# Mutating a nanobody against a type 1 fimbrial protein

The target is a type 1 fimbrial protein from Morganellaceae, possibly a single domain of it, and the binder is a nanobody. All structures and binding effects here come from computation rather than measurement.

Target sequence: MKDFTIKLIDCPVDTTVAVRFGGTRDASDRDILAIDQVSGGATNVGIALFEKDAVSQIKLYDDSQDVQITGTEINLDYVARYKATDAATPGPANGSAVYSIQYK

Starting design: QVKLQESGGGLVQPGESLTLSCAVSVRIPNNNDLGWYRQAPGKQREMVASINNAGITNYLDSVKGRFTVSRDNTKNTVKLQMNSLKPEDTAIYYCNAVEGEDFEIRFYWGQGTQVTVSS

Numbering runs sequentially along each chain, with no antibody scheme. In the starting model, the binder's CDR3 lies along a target strand, with Phe103, Ile105 and Phe107 pairing backbone to backbone with target Lys7 and Ile9. Binder Asp33, Met47 and Ser50 gather around target Tyr103. From the nanobody framework, Tyr37 and Trp109 rest against target Pro12, and Gln44 meets target Asp14.

Each variant is built on, and compared with, the best design so far, called the template. Mutations are always in the binder.

## 1. Ile105Ser/Phe107Leu

Ile105 sits among target Ile6, Leu8, Tyr99 and Ile101, while Phe107 covers target Asp10, Cys11 and Pro12. The variant is predicted to bind far worse and is dropped. It yields no reliable pose. A small polar serine probably suits that hydrophobic cluster poorly, although the loss of the aromatic ring may also contribute.

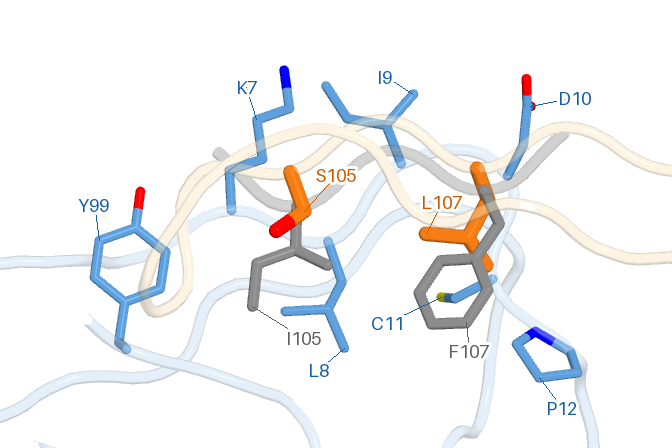
Ile105Ser/Phe107Leu laid onto the template's pose, with old side chains in gray, new ones in orange, and target residues including Leu8, Pro12 and Tyr99 in blue. In every panel, a dashed line is a polar contact in that particular model; the text goes by what most predictions agree on, which may be fewer bonds.

## 2. Ser50Phe/Arg106Trp/Phe107Tyr

Ser50 in CDR2 touches target Tyr103, Arg106 lies against target Ile9, and Phe107 meets the target's Asp10–Pro12 loop. Together the mutations are predicted to be strongly deleterious. No dependable complex emerges. All three add bulk, so crowding is plausible, but their effects cannot be separated.

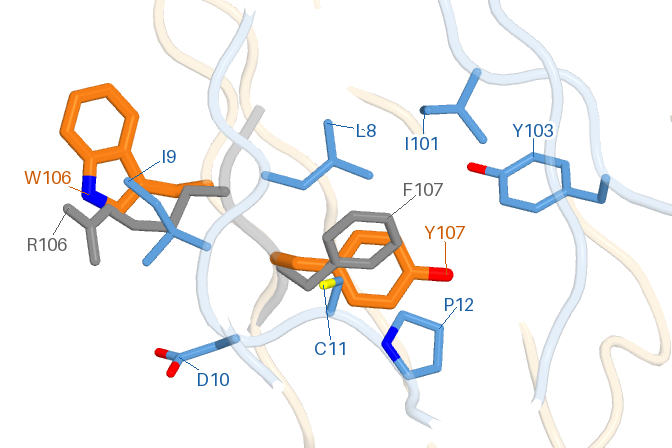
Phe107Tyr and Arg106Trp overlaid on the template's pose near target Ile9, Asp10 and Pro12.

## 3. Asn58Asp/Arg106Ile

Asn58 in CDR2 only grazes target Tyr103, and Arg106 leans on target Ile9. Predicted binding is much worse, so the starting design remains the template. The variant cannot be placed with confidence. Both mutations make the binder more negative, which may be unfavorable at a site that includes target Asp10 and Asp14.

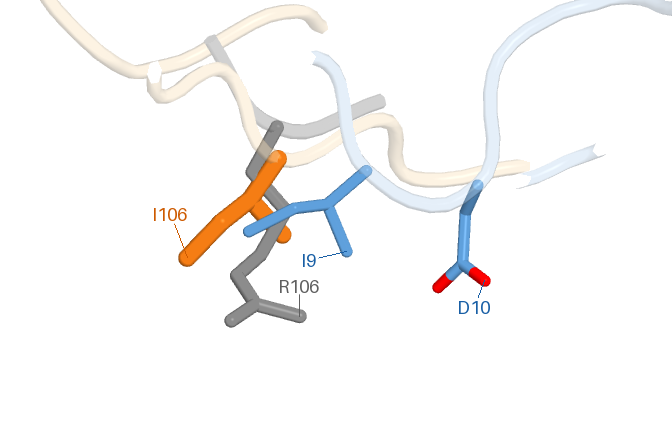
Arg106Ile on the template's pose, beside target Ile9 and Asp10.

## 4. Asn58Gln/Glu104Ile

Asn58 is at the fringe of target Tyr103. Glu104 in CDR3 contacts target Ile9, and its backbone hydrogen-bonds to target Tyr99. The pair is predicted to be beneficial, and this variant becomes the template.

Gln58 lies against target Tyr103 and hydrogen-bonds to the backbone of target Ile101 and Tyr103, presumably because an extra methylene brings its amide within reach. Ile104 loses the bond to target Tyr99 but gives target Ile9 a nonpolar partner. Either mutation, or both, could account for the gain.

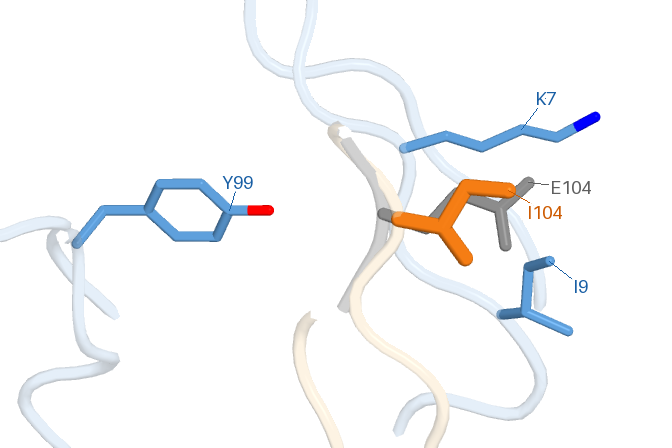
Glu104Ile with target Lys7, Ile9 and Tyr99.

## 5. Glu101Asp/Ile104Arg/Arg106Leu

Glu101 in CDR3 scarcely reaches target Tyr99, while Ile104 and Arg106 both touch target Ile9. This combination is predicted to bind far worse. With no trustworthy pose, the cause is uncertain, but an arginine at position 104 apparently does not make up for removing the one at 106 in this setting.

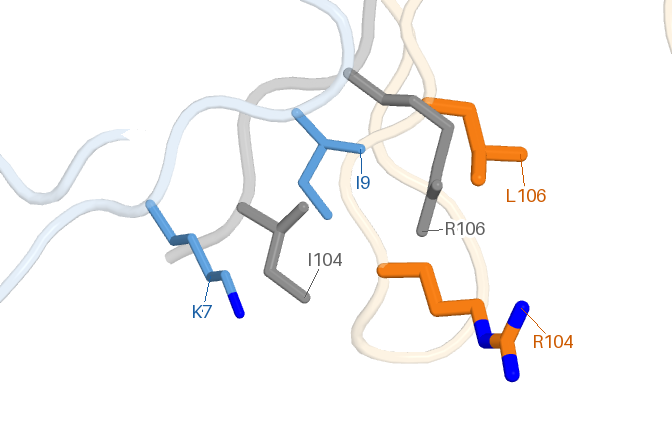
Ile104Arg and Arg106Leu superimposed on the template's pose, with target Lys7 and Ile9.

## 6. Ser50Val/Phe103Ile

Ser50 borders target Tyr103. Phe103 rests on target Phe4, and its backbone bonds to target Lys7 and Tyr99. The variant is predicted to bind worse and is set aside.

Val50 still touches target Tyr103, now joined by binder Val98. Ile103 keeps the strand pairing but loses target Phe4, and the backbone bond to target Tyr99 passes to binder Asp102. A β-branched side chain may fit poorly at either mutated position.

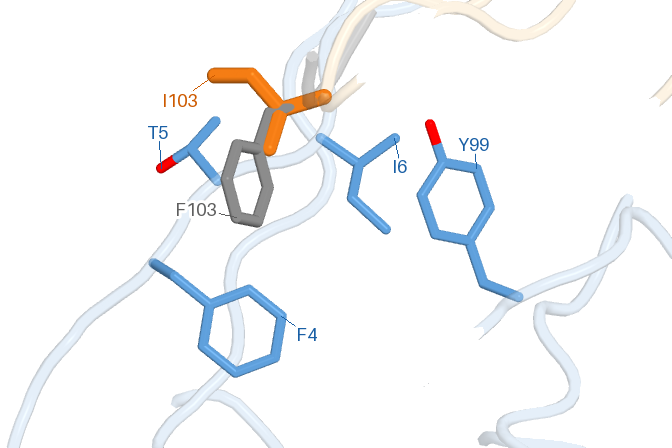
Phe103Ile near target Phe4, Thr5, Ile6 and Tyr99.

## 7. Arg106Gly

This mutation removes the arginine side chain that lies across target Ile9. On its own, it is predicted to be strongly deleterious, and no convincing pose remains. Glycine offers no side chain for packing and probably loosens the CDR3 stretch that pairs with the target strand.

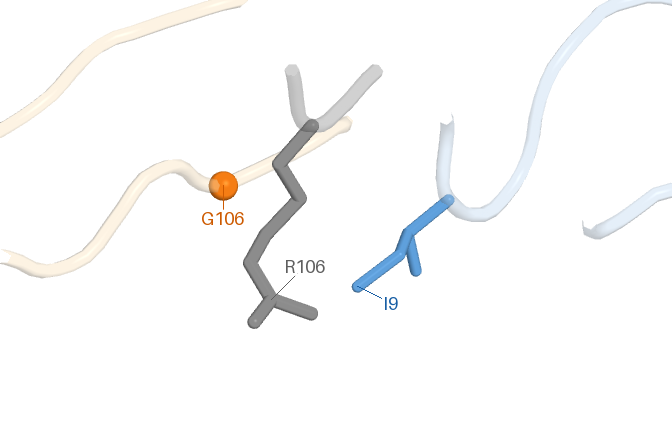
Arg106Gly placed on the template's pose next to target Ile9.

## 8. Phe103Tyr

A hydroxyl is added to the binder ring that meets target Phe4. The change is predicted to be neutral, and the template keeps phenylalanine. The tyrosine preserves that contact and the backbone bonds to target Lys7 and Tyr99, suggesting that the hydroxyl finds room but no useful partner.

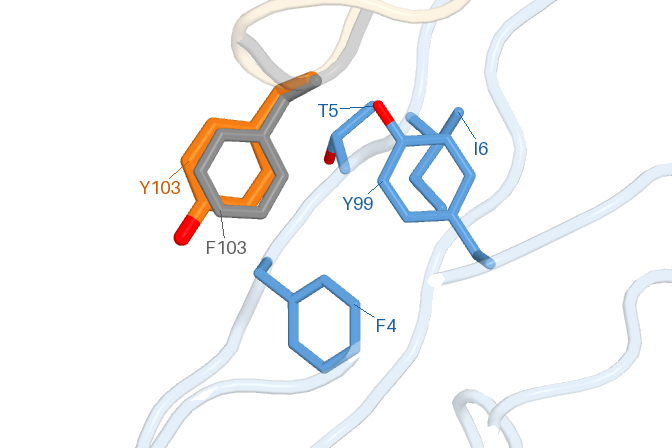
Phe103Tyr alongside target Phe4, Thr5, Ile6 and Tyr99.

## 9. Asp102Gly

Asp102 in CDR3 makes only glancing contact with target Tyr99. With glycine there, the design is predicted to bind better, and the mutation is carried forward.

The Gly102 backbone takes over the hydrogen bond to target Tyr99 from binder Phe103, and binder Val98 settles against target Tyr103. Glycine may let the loop turn more easily, and shedding a little-used charge could also help.

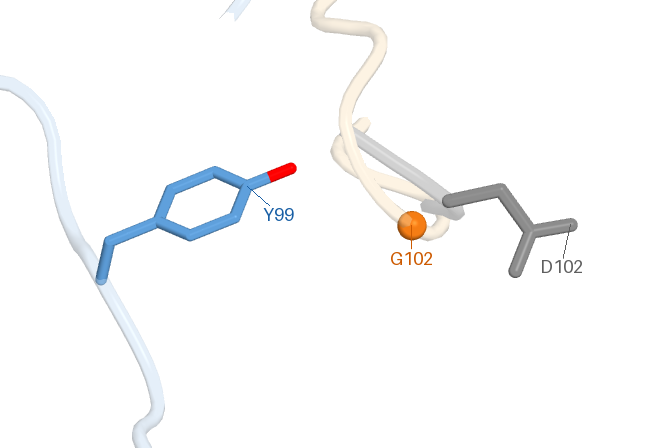
Asp102Gly beside target Tyr99.

## 10. Val98Asp

In the template, Val98 of CDR3 touches target Tyr103. The predicted effect of aspartate is strongly deleterious, and the binder has no well-defined placement. A likely cost is stripping water from a carboxylate where a nonpolar side chain meets the tyrosine.

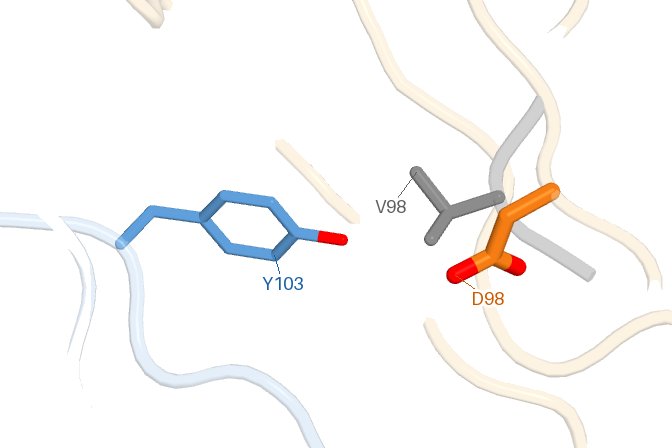
Val98Asp laid over the template's pose at target Tyr103.

## 11. Ile28Leu/Gly100Ile/Phe103Leu

Ile28 in CDR1 has no lasting target contact, Gly100 just brushes target Tyr99, and Phe103 pairs with the backbone of target Lys7. The set is predicted to be beneficial, and all three mutations enter the template.

Ile100 now packs against target Tyr99, and Leu103 meets target Ile6 while keeping the strand pairing. Leu28 stays out of steady contact. Binder Asn31 gains a hydrogen bond to the backbone of target Tyr99 and binder Phe107 reaches target Ile101, while binder Val98 leaves target Tyr103. Broader hydrophobic packing probably helps, though no single mutation can be credited.

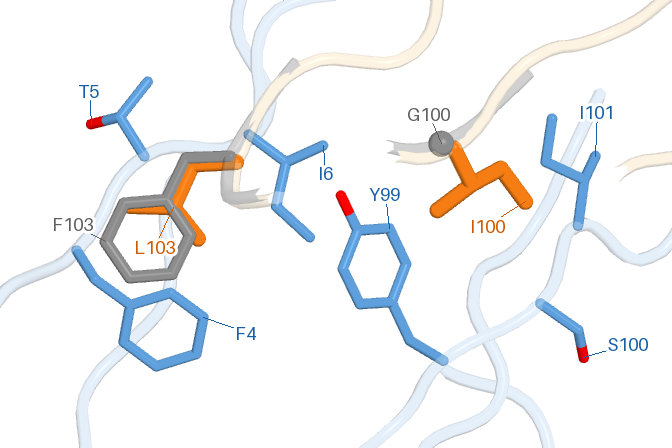
Phe103Leu and Gly100Ile with target residues including Phe4, Ile6 and Tyr99.

## 12. Ile100Leu/Gly102Leu/Ile104Phe

Ile100 and the Gly102 backbone both engage target Tyr99, and Ile104 sits on target Ile9. This variant is predicted to bind worse than the template.

Leu100 spreads over target Tyr99, Ser100 and Ile101, and Phe104 covers target Lys7 and Ile9. Leu102 loses its bond to target Tyr99, which instead bonds to the backbone of binder Glu101 and Phe104. Meanwhile, binder Leu103 and Phe107 lose target Ile6 and Ile101, respectively. Replacing glycine may reshape the loop at a cost that the added contacts do not repay.

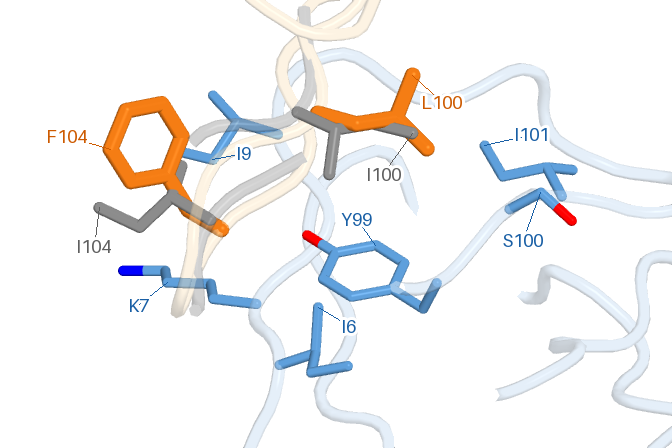
Ile104Phe and Ile100Leu near target Lys7, Ile9, Tyr99 and Ile101.

## 13. Ser50Pro/Ile105Phe

Ser50 adjoins target Tyr103, and Ile105 occupies the cluster of target Ile6, Leu8, Tyr99 and Ile101. The prediction is for much worse binding.

Both new residues keep those neighbors, and binder Leu103 adds contacts with target Thr5 and Tyr99. However, binder Asn31 and Ile100 lose their hold on target Tyr99, and binder Gln58 loses its bond to target Ile101. The larger ring may wedge the surfaces apart, or proline may distort the binder strand that carries it.

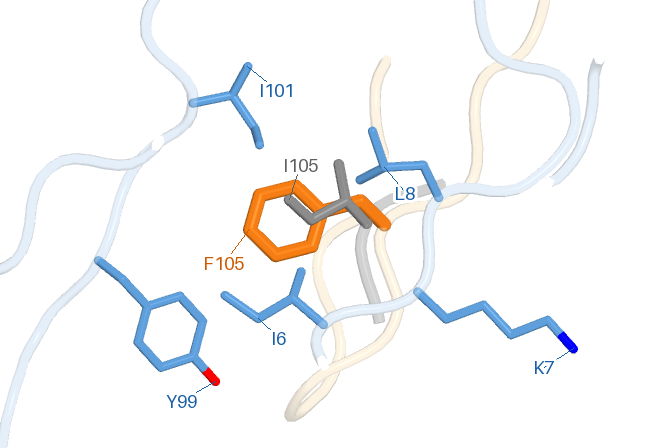
Ile105Phe among target Ile6, Leu8, Tyr99 and Ile101.

## 14. Gly102Leu/Ile105Val/Phe107Met

Gly102 bonds to target Tyr99, Ile105 fills the hydrophobic cluster, and Phe107 spans target Leu8, Ile101 and the Asp10–Pro12 loop. These mutations are predicted to be strongly deleterious, leaving no credible pose. Valine and methionine may fill their sites poorly despite being hydrophobic, and the loss of glycine could add strain.

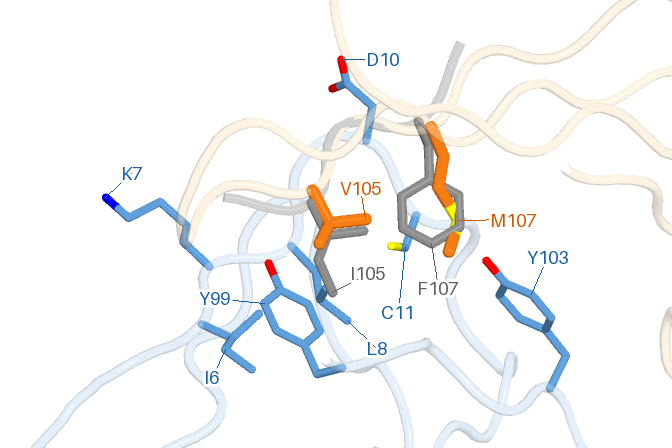
Ile105Val and Phe107Met set onto the template's pose near target Ile6, Leu8, Cys11 and Tyr99.

## 15. Asp33Ala

Asp33 in CDR1 touches and hydrogen-bonds to target Tyr103. Trimming it to alanine is predicted to be deleterious. Ala33 makes no stable contact, and binder Phe107 loses target Ile101, although binder Leu103 picks up target Phe4. The missing bond between carboxylate and tyrosine is the simplest explanation.

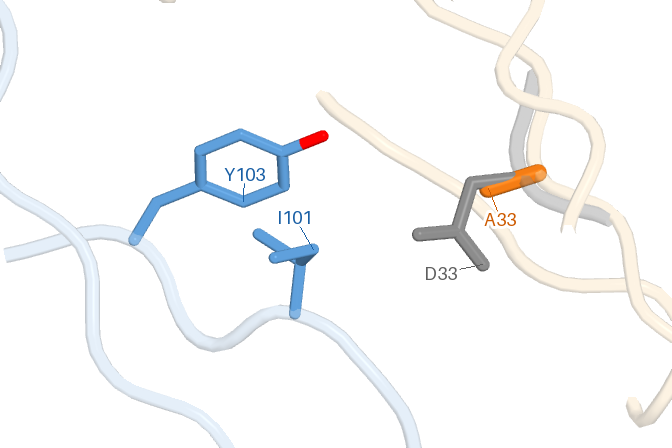
Asp33Ala with target Ile101 and Tyr103.

## 16. Ile104Val

Ile104, which rests on target Ile9, is shortened by one carbon. Predicted binding is about the same, and the template retains isoleucine. Valine still reaches target Ile9, so the extra carbon seems to add little.

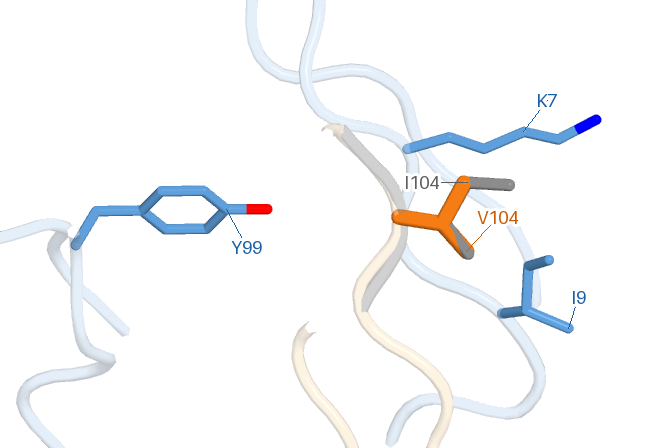
Ile104Val beside target Lys7, Ile9 and Tyr99.

## 17. Arg106Ile

Arg106 lies against target Ile9, between the strand-pairing binder residues Ile105 and Phe107. With isoleucine in its place, the design is predicted to bind far worse.

Ile106 still touches target Ile9, but the binder shifts. Its Ile104 loses target Ile9, and its Phe107 loses target Leu8 and Pro12. Since glycine also fares badly here, arginine's length or charge may help set the pose, although the contacts do not show how.

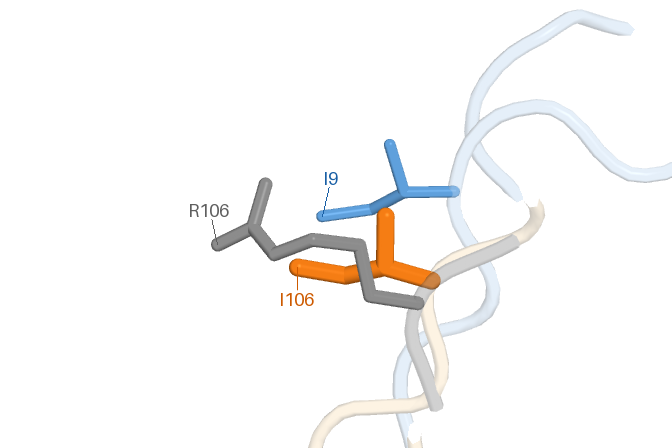
Arg106Ile next to target Ile9.

## The final design

The best design is variant 11, which carries Ile28Leu/Asn58Gln/Gly100Ile/Asp102Gly/Phe103Leu/Glu104Ile. It is predicted to bind far better than the starting design, and its interface is modelled with confidence.

Final sequence: QVKLQESGGGLVQPGESLTLSCAVSVRLPNNNDLGWYRQAPGKQREMVASINNAGITQYLDSVKGRFTVSRDNTKNTVKLQMNSLKPEDTAIYYCNAVEIEGLIIRFYWGQGTQVTVSS

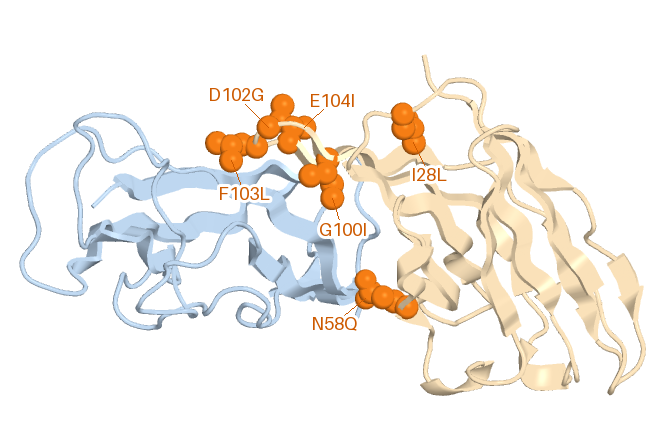
The whole final complex, with the target in pale blue, the binder in pale orange and side chains that differ from the start as orange spheres.

## What this target wants from a binder

The predictions favor a CDR3 that pairs with the backbone of target Lys7 and Ile9 and covers the nonpolar surface nearby. Binder Ile105 sits among target Ile6, Leu8, Tyr99 and Ile101, and binder Phe107 extends the packing to target Pro12. Every variant altering either is predicted to bind far worse, though neither is changed alone. Single mutations support keeping Arg106 between them.

Around this core, the models favor isoleucine or valine at binder position 104 and glycine at 102. Binder Ile100 and Leu103 add hydrophobic contact as part of a jointly favorable set. Near target Tyr103, the preferred polar partners are binder Asp33 for the side chain and, with less direct support, binder Gln58 for the backbone.

The predictions argue against aspartate at binder position 98, alanine at 33 and replacing Arg106. Substitutions at binder Ser50 and leucine at 102 also warrant caution, though they appear only alongside other mutations.